# Reshaping a minibinder against a tetratricopeptide repeat protein

A histidine sits on one of the target's helices, in a patch where aromatic rings lie among glutamates and serines. The target is a tetratricopeptide repeat protein from an uncultured Acetatifactor species, possibly just one domain of it, and the binder is an 85-residue minibinder. All structures and binding effects here were computed, not measured, and may be mistaken.

Target sequence: MAGRLEEACAEAKEALRLDAEDINVLTMAGDLFSQTGECEKALSCWDRAYANDSTQISCLFSKAELYASMGRTEEAIGQYEEILAWLEGQGYNMELEGAHPRRRIQELRGEGCVPHSVQEIFPPIQAI

Starting binder: KRRLREPPNAGANPAYAYGFYLDFLAIVESPDATPEEVEEAYDVMEEFLRENDLDELIPVLRKNRKTKVDLKPFRELFLKRFFAQ

Co-folded model of the target and the binder:
Amino acid sequence: MAGRLEEACAEAKEALRLDAEDINVLTMAGDLFSQTGECEKALSCWDRAYANDSTQISCLFSKAELYASMGRTEEAIGQYEEILAWLEGQGYNMELEGAHPRRRIQELRGEGCVPHSVQEIFPPIQAI
Amino acid sequence: KRRLREPPNAGANPAYAYGFYLDFLAIVESPDATPEEVEEAYDVMEEFLRENDLDELIPVLRKNRKTKVDLKPFRELFLKRFFAQ
Repeated sequence: MAGRLEEACAEAKEALRLDAEDINVLTMAGDLFSQTGECEKALSCWDRAYANDSTQISCLFSKAELYASMGRTEEAIGQYEEILAWLEGQGYNMELEGAHPRRRIQELRGEGCVPHSVQEIFPPIQAI
Repeated sequence: KRRLREPPNAGANPAYAYGFYLDFLAIVESPDATPEEVEEAYDVMEEFLRENDLDELIPVLRKNRKTKVDLKPFRELFLKRFFAQ
């Protein structure tokens, strides 16, 4: 595991050297830096990817969860609020696509209204 | 060029899978995406489904891919299946 991760990070660093502003390179590098604990490098990569293309919504999810893991709760909440605003602006179903960001915000605020069962938020698939 | 890239640890962290899913939708529902970008996104999503024990969703996705009919059935199944854990 660690050897493969170090190799992947080396490949990401080389790809960044070759094309520092390519969105795909930036998101790959951000993901890999987060796995190696290089958190500020990861956030920087995701920030640059999102700044270059604001349709890269996954960067906001990645930042939110990294902030949360670092204990930077208000920054994590801010990212999820931005995601919710995007979902609403695109016309997505807030009871479906919005459920996860809203649950995460509640959890991050320490509000005790999170269901004990995932089924209450994400009911089991019934039509398979 | 817009590319869908499979996130690391997606099976272990629902937030990464959710971001990947929204990136997928943003590409395949975009009026500006090229046919090549759309086909690549579907290929990457199918691979993700196989790698994450969500193979039962592949027929649903392929129906949408072929007919371009509403993604809603896939969207509902993906979110419920992947985040019901």

At the start, the binder's first helix lay against target I57, S58, F61, Y92 and that histidine, H100. Its fourth helix met target L96 and E97, and its N-terminal loop reached target N24 and D31. Every round's swaps were made on the running best.

## Round 1: N9G and L77E

With N to G at position 9 and L to E at position 77, binding was likely to be comparable, and the starting design stayed. Neither position, in the loop or the fourth helix, held a steady contact before or after. The pose shifted and binder R5 gained hydrogen bonds to target S58 and S62, without evident benefit.

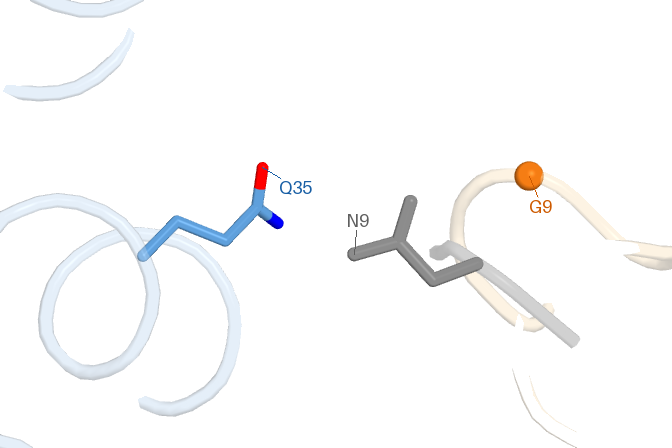
N to G at binder position 9 near target Q35, with the old side chain gray, the new one orange and target residues blue. Only one of the repeated predictions is pictured each time, with dashes for its possible hydrogen bonds; only those that persist from model to model count as bonds in the text.

## Round 2: A15G

The predicted effect of A to G at position 15 was neutral, and the swap was dropped. This first-helix alanine only grazed target F61 and H100, and glycine still grazed F61. The methyl group apparently contributed little.

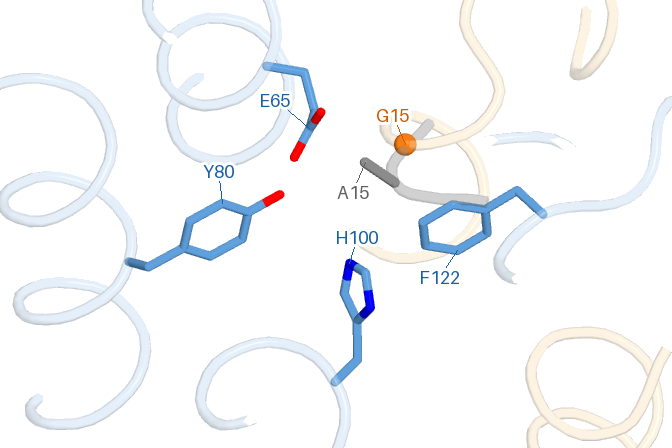
A to G at binder position 15, with target E65, Y80 and H100.

## Round 3: V44K and L79A

The mutant with V to K at position 44 and L to A at position 79 was expected to bind more avidly, and became the running best. Position 44, in the second helix, made no steady contact either way. Binder L79 had rested against target L96 and E97, whereas alanine met only L96.

In the shifted pose, binder L22 reached target E97 and binder R5 hydrogen-bonded to target S62, though binder E29 lost its bond to target Y92. A smaller side chain may have let the helices settle differently, but neither swap was tested alone.

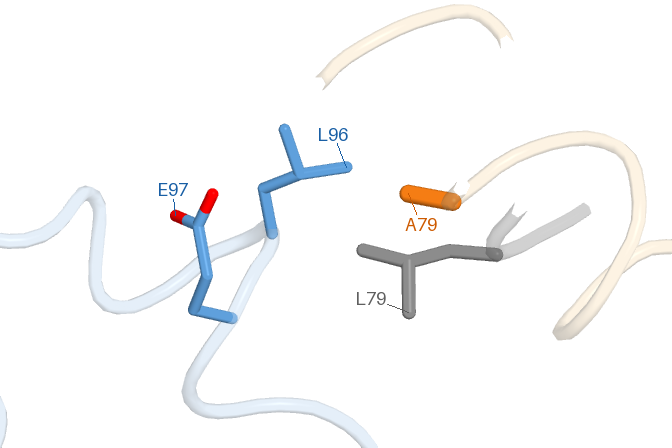
L to A at binder position 79, with target L96 and E97.

## Round 4: Y18N and L22V

Introducing Y to N at position 18 and L to V at position 22, both in the first helix, left predicted binding intact, and neither was kept. Binder Y18 had lain against target F61, E97 and H100 and hydrogen-bonded to the E97 backbone. Asparagine kept F61 and bonded to H100 instead. Valine stayed among target I57, F61 and L87, trading E97 for W86, and binder E29 regained target Y92. Gains and losses may have cancelled.

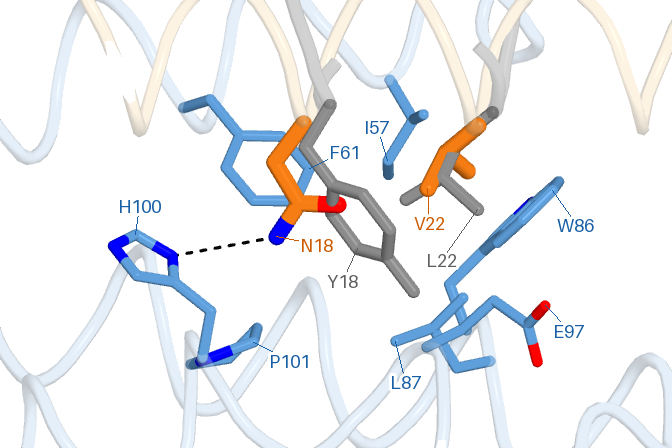
Y to N at binder position 18 and L to V at position 22, with target F61, W86, E97 and H100.

## Round 5: A15S and F83E

With A to S at position 15 and F to E at position 83 introduced, predicted affinity rose, and both were carried forward. Serine kept alanine's contact with target E65 and added hydrogen bonds to target Y80 and H100. In the fourth helix, phenylalanine had merely brushed the target, while glutamate formed a salt bridge with target R103. Each gave a polar group a suitable partner, so either or both could account for the gain.

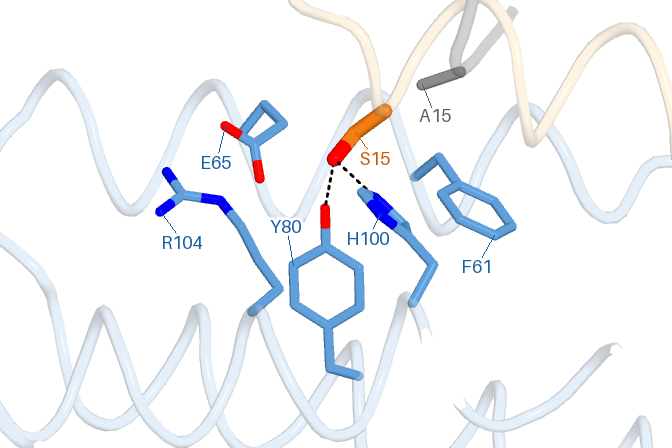
A to S at binder position 15, with target E65, Y80 and H100.

## Round 6: R5N and R75Q

With R to N at position 5 and R to Q at position 75, binding was likely to be poorer, so both arginines stayed. Binder R5 had formed a salt bridge with target D31 and hydrogen bonds to S58 and S62; the shorter asparagine bonded only to target T27. Binder R75 had paired with target E97 and leaned on Y92, both of which glutamine hardly reached. Lost charge pairing was the likely cost, though its share at each position was unresolved.

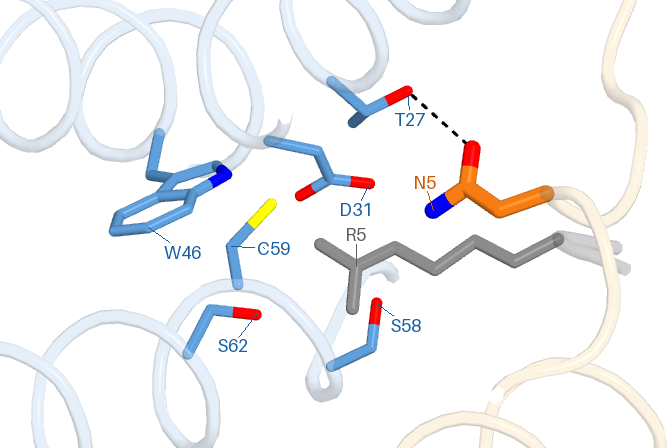
R to N at binder position 5, with target T27, D31, S58 and S62.

## Round 7: N13D and E76M

The computed effect of N to D at position 13 and E to M at position 76 was a large reduction in binding, and the pair was discarded. The loop asparagine had skimmed target E65, and aspartate put a like charge beside it. Methionine settled against target L96, which glutamate had only grazed. Binder Y16 lost target E65, and binder Y18 lost its bond to the target's E97 backbone. Repulsion seemed the likeliest cause.

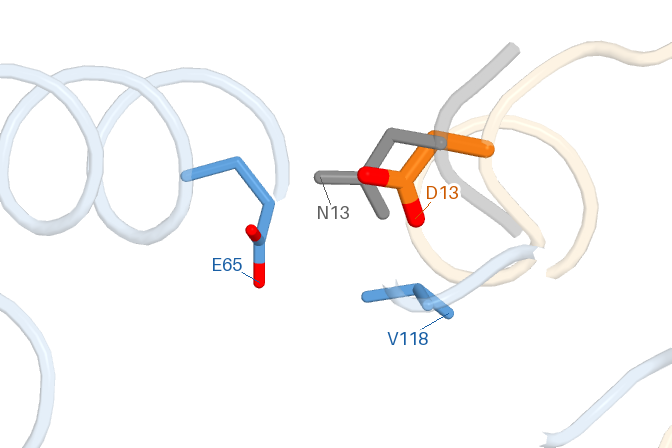
N to D at binder position 13, with target E65 and V118.

## Round 8: N13D and Y18R

The mutant with N to D at position 13 and Y to R at position 18 was predicted to bind far less avidly, and was set aside. Aspartate again sat near target E65, and binder Y16 again lost that contact. Arginine kept the tyrosine's packing on target F61 and H100 but lost E97. The recurrence strengthened the case against aspartate, though the arginine could also have hurt.

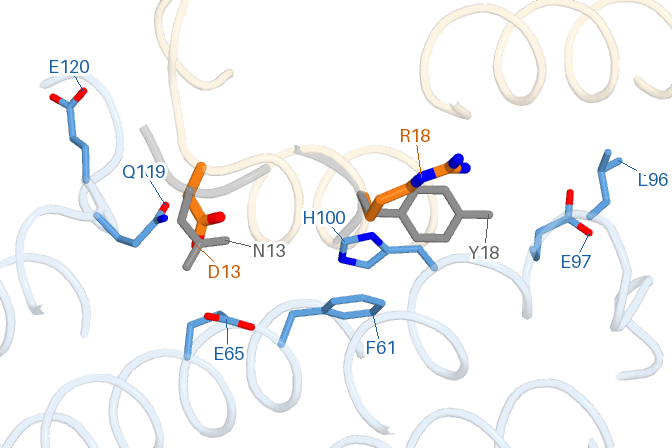
Y to R at binder position 18 and N to D at position 13, with target F61, E65, E97 and H100.

## Round 9: A10F and L22I

Introducing A to F at position 10 and L to I at position 22 left modelled binding about the same, and neither was adopted. Loop position 10 had no steady partner with either residue. Isoleucine kept leucine's contacts with target I57, F61 and L87 and added W86 and E97. Together with the earlier valine, this suggested a greasy patch that accepts several aliphatic shapes.

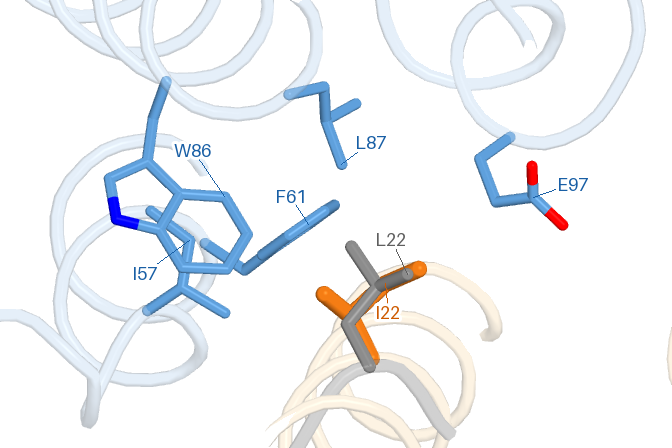
L to I at binder position 22, with target I57, F61, W86 and L87.

## Round 10: K63E

With K to E at position 63 introduced, predicted affinity rose, giving a new running best. Neither side chain, in the third helix, made a steady target contact. The pose shifted, bringing binder R5 against target T27, binder L22 against target W86 and binder D23 against target Q56. The effect was presumably indirect, and the contacts did not explain how it arose.

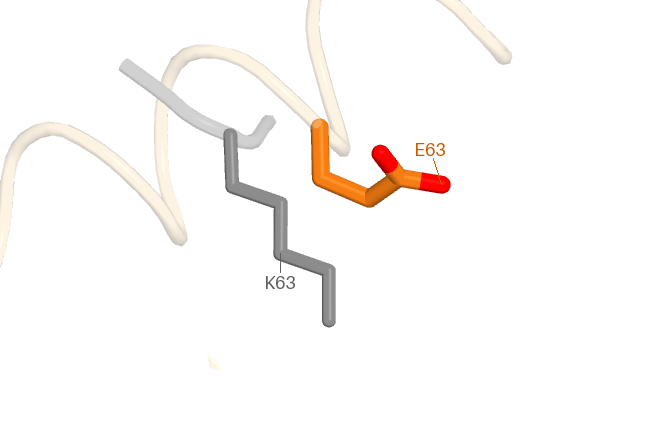
K to E at binder position 63, with no target residue close enough to draw.

## Round 11: Y18N and K80F

With Y to N at position 18 and K to F at position 80, binding was likely to be much poorer, and both were dropped. Asparagine still touched target F61 and H100 but lost the E97 backbone bond, this time without bonding to H100. Position 80, in the fourth helix, moved from target L96 to I125, and binder L22 and A26 came away from target W86. Since asparagine had been tolerated in round 4, the phenylalanine or the changed context may have mattered.

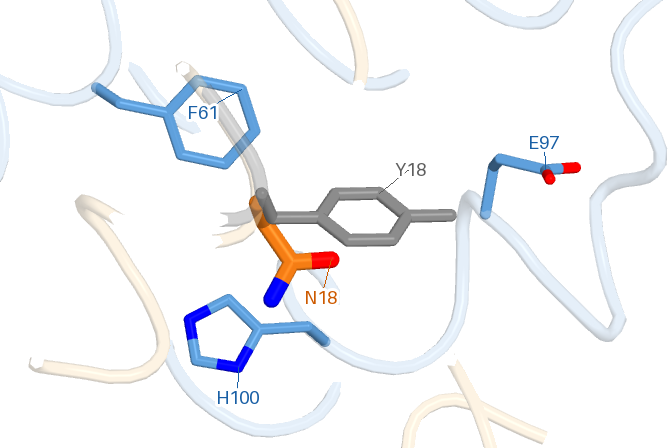
Y to N at binder position 18, with target F61, E97 and H100.

## Round 12: Y18L

The predicted effect of Y to L at position 18 was a reduction in binding, so tyrosine stayed. Leucine kept target F61 and H100 and added P101, but had no hydroxyl to offer the E97 backbone. The pose shifted, and binder L22 lost target W86. This lone swap suggested that hydrophobic packing could not fully replace the tyrosine.

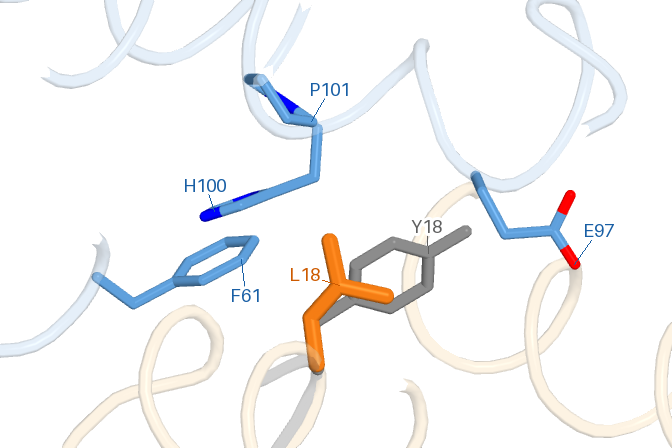
Y to L at binder position 18, with target F61, E97, H100 and P101.

## Round 13: Y16L and D23N

The mutant with Y to L at position 16 and D to N at position 23, both in the first helix, was expected to bind more avidly, and became the running best. Binder Y16 had touched only target E65, whereas leucine also lay against F61 and S62. Asparagine kept aspartate's hydrogen bonds to target S58 and exchanged a backbone bond to I57 for one to T55. An amide can donate as well as accept hydrogen bonds, which may suit this loop edge, but the broader leucine packing could equally have helped.

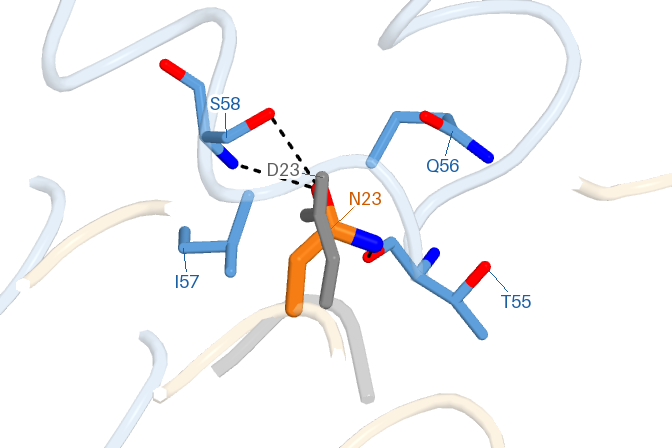
D to N at binder position 23, with target T55, Q56, I57 and S58.

## Round 14: G19S and F20Y

Introducing G to S at position 19 and F to Y at position 20 sharply lowered predicted binding, and neither was kept. The first-helix glycine had just skimmed target I57, S58 and F61, and serine pressed against the last two. Tyrosine lost phenylalanine's faint touch on target S58, and binder N23 lost its packing on target I57. Even serine may have been too large here, though it was not tested alone.

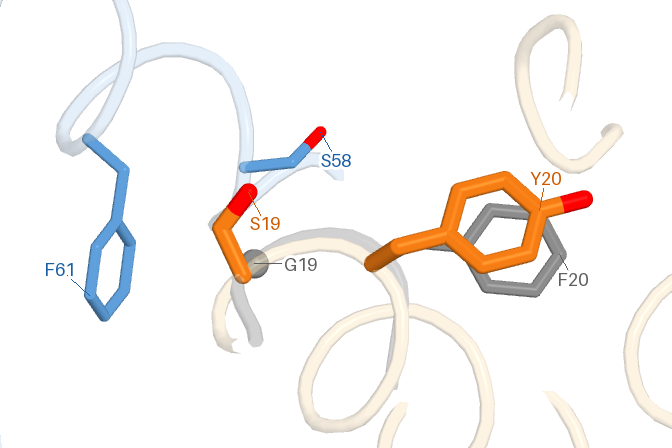
G to S at binder position 19 and F to Y at position 20, with target S58 and F61.

## Round 15: R3G and A26L

With R to G at position 3 and A to L at position 26 introduced, predicted affinity fell steeply, and the running best stood. Binder R3 had rested on target N24; glycine instead made a backbone hydrogen bond to target Q56. The first-helix alanine had fitted against target T55 and W86, and leucine also reached I57 and Y92. Binder L25 lost target Y92 and binder F82 lost target H100, so the added bulk may have displaced other contacts.

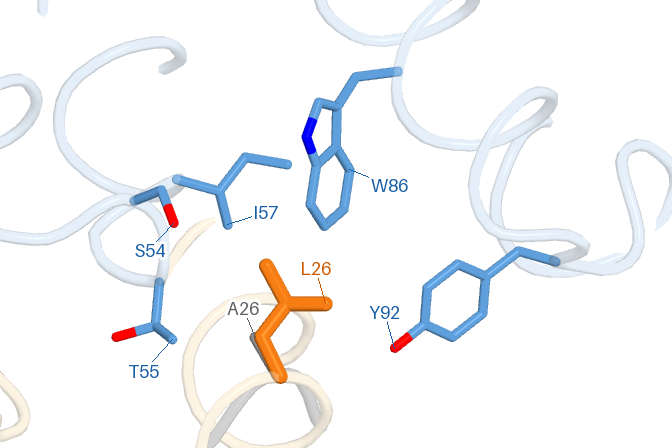
A to L at binder position 26, with target T55, I57, W86 and Y92.

## Round 16: Y18L and A26L

With Y to L at position 18 and A to L at position 26, binding was likely to be far poorer, and both were discarded. Binder L18 again lacked the bond to the target's E97 backbone, while binder L26 added target I57 to alanine's contacts. The pose shifted, and binder K1 and R3 let go of target N24. The predicted drop was larger than for leucine at 18 alone, albeit on a different background, which cast suspicion on position 26.

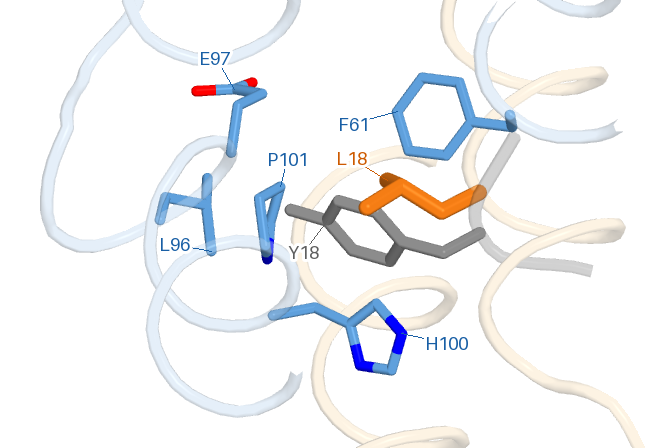
Y to L at binder position 18, with target F61, E97, H100 and P101.

## Round 17: R2L and E47S

The computed effect of R to L at position 2 and E to S at position 47 was neutral, and neither was retained. The arginine had brushed target D53, T55 and Q56, and leucine only brushed N24. Position 47, in the second helix, had no steady contact either way. Binder R3 traded target N24 for a salt bridge with D53, suggesting an adaptable N-terminus.

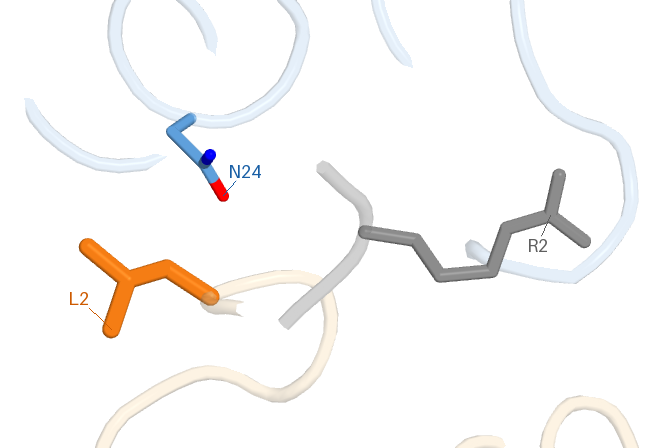
R to L at binder position 2 near target N24, with the old binder laid onto the new pose.

## Round 18: A26L and F82I

The mutant with A to L at position 26 and F to I at position 82 was predicted to bind far less avidly, and was dropped. Leucine met target T55 and W86, as alanine had, but the pose shifted and the binder's N-terminus lost target N24. In the fourth helix, isoleucine lost phenylalanine's packing on target H100. Leucine at 26 was never isolated, yet every pairing containing it suffered a large predicted loss, pointing to crowding.

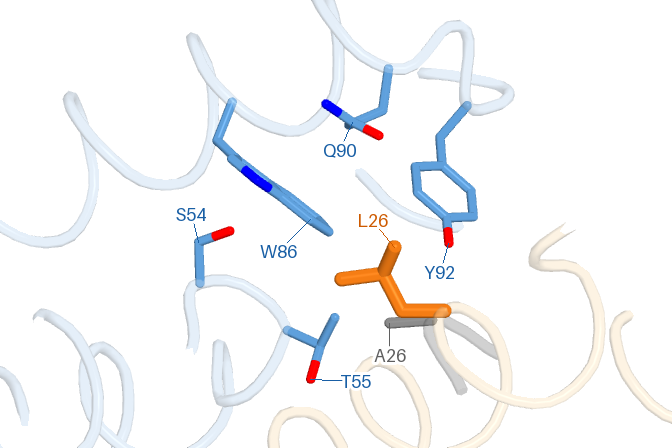
A to L at binder position 26, with target T55, W86 and Y92.

## What this target wants from a binder

The best design came from round 13 and carried the swaps of rounds 3, 5, 10 and 13. It was predicted to bind far better than the start, with a confidently modelled interface.

Final binder: KRRLREPPNAGANPSLAYGFYLNFLAIVESPDATPEEVEEAYDKMEEFLRENDLDELIPVLRENRKTKVDLKPFRELFAKRFEAQ

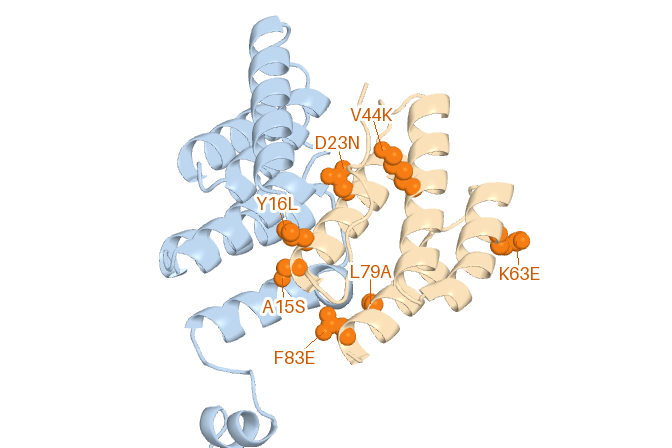
The final complex, target pale blue and binder pale orange, with side chains that differ from the start as orange spheres.

The predictions favor a close-fitting first helix. Binder Y18 supplied a ring for target F61 and H100 and a hydrogen bond to the E97 backbone. Aliphatic residues suited binder positions 16 and 22 beside target F61, with leucine, isoleucine or valine tolerated at 22. Binder S15 found polar partners in target Y80 and H100, as binder N23 did in target T55 and S58.

Around that core, the predictions favor complementary charges: binder R5, R75 and E83 facing target D31, E97 and R103, respectively. The best design also kept binder F82 against target H100, a small A79 against target L96, and binder E63 away from the interface.

They disfavor an acid at binder position 13 beside target E65, and probably anything larger than glycine at 19 or alanine at 26, although these lessons rest on paired swaps. Extra contacts at those tight positions came with much weaker predicted binding.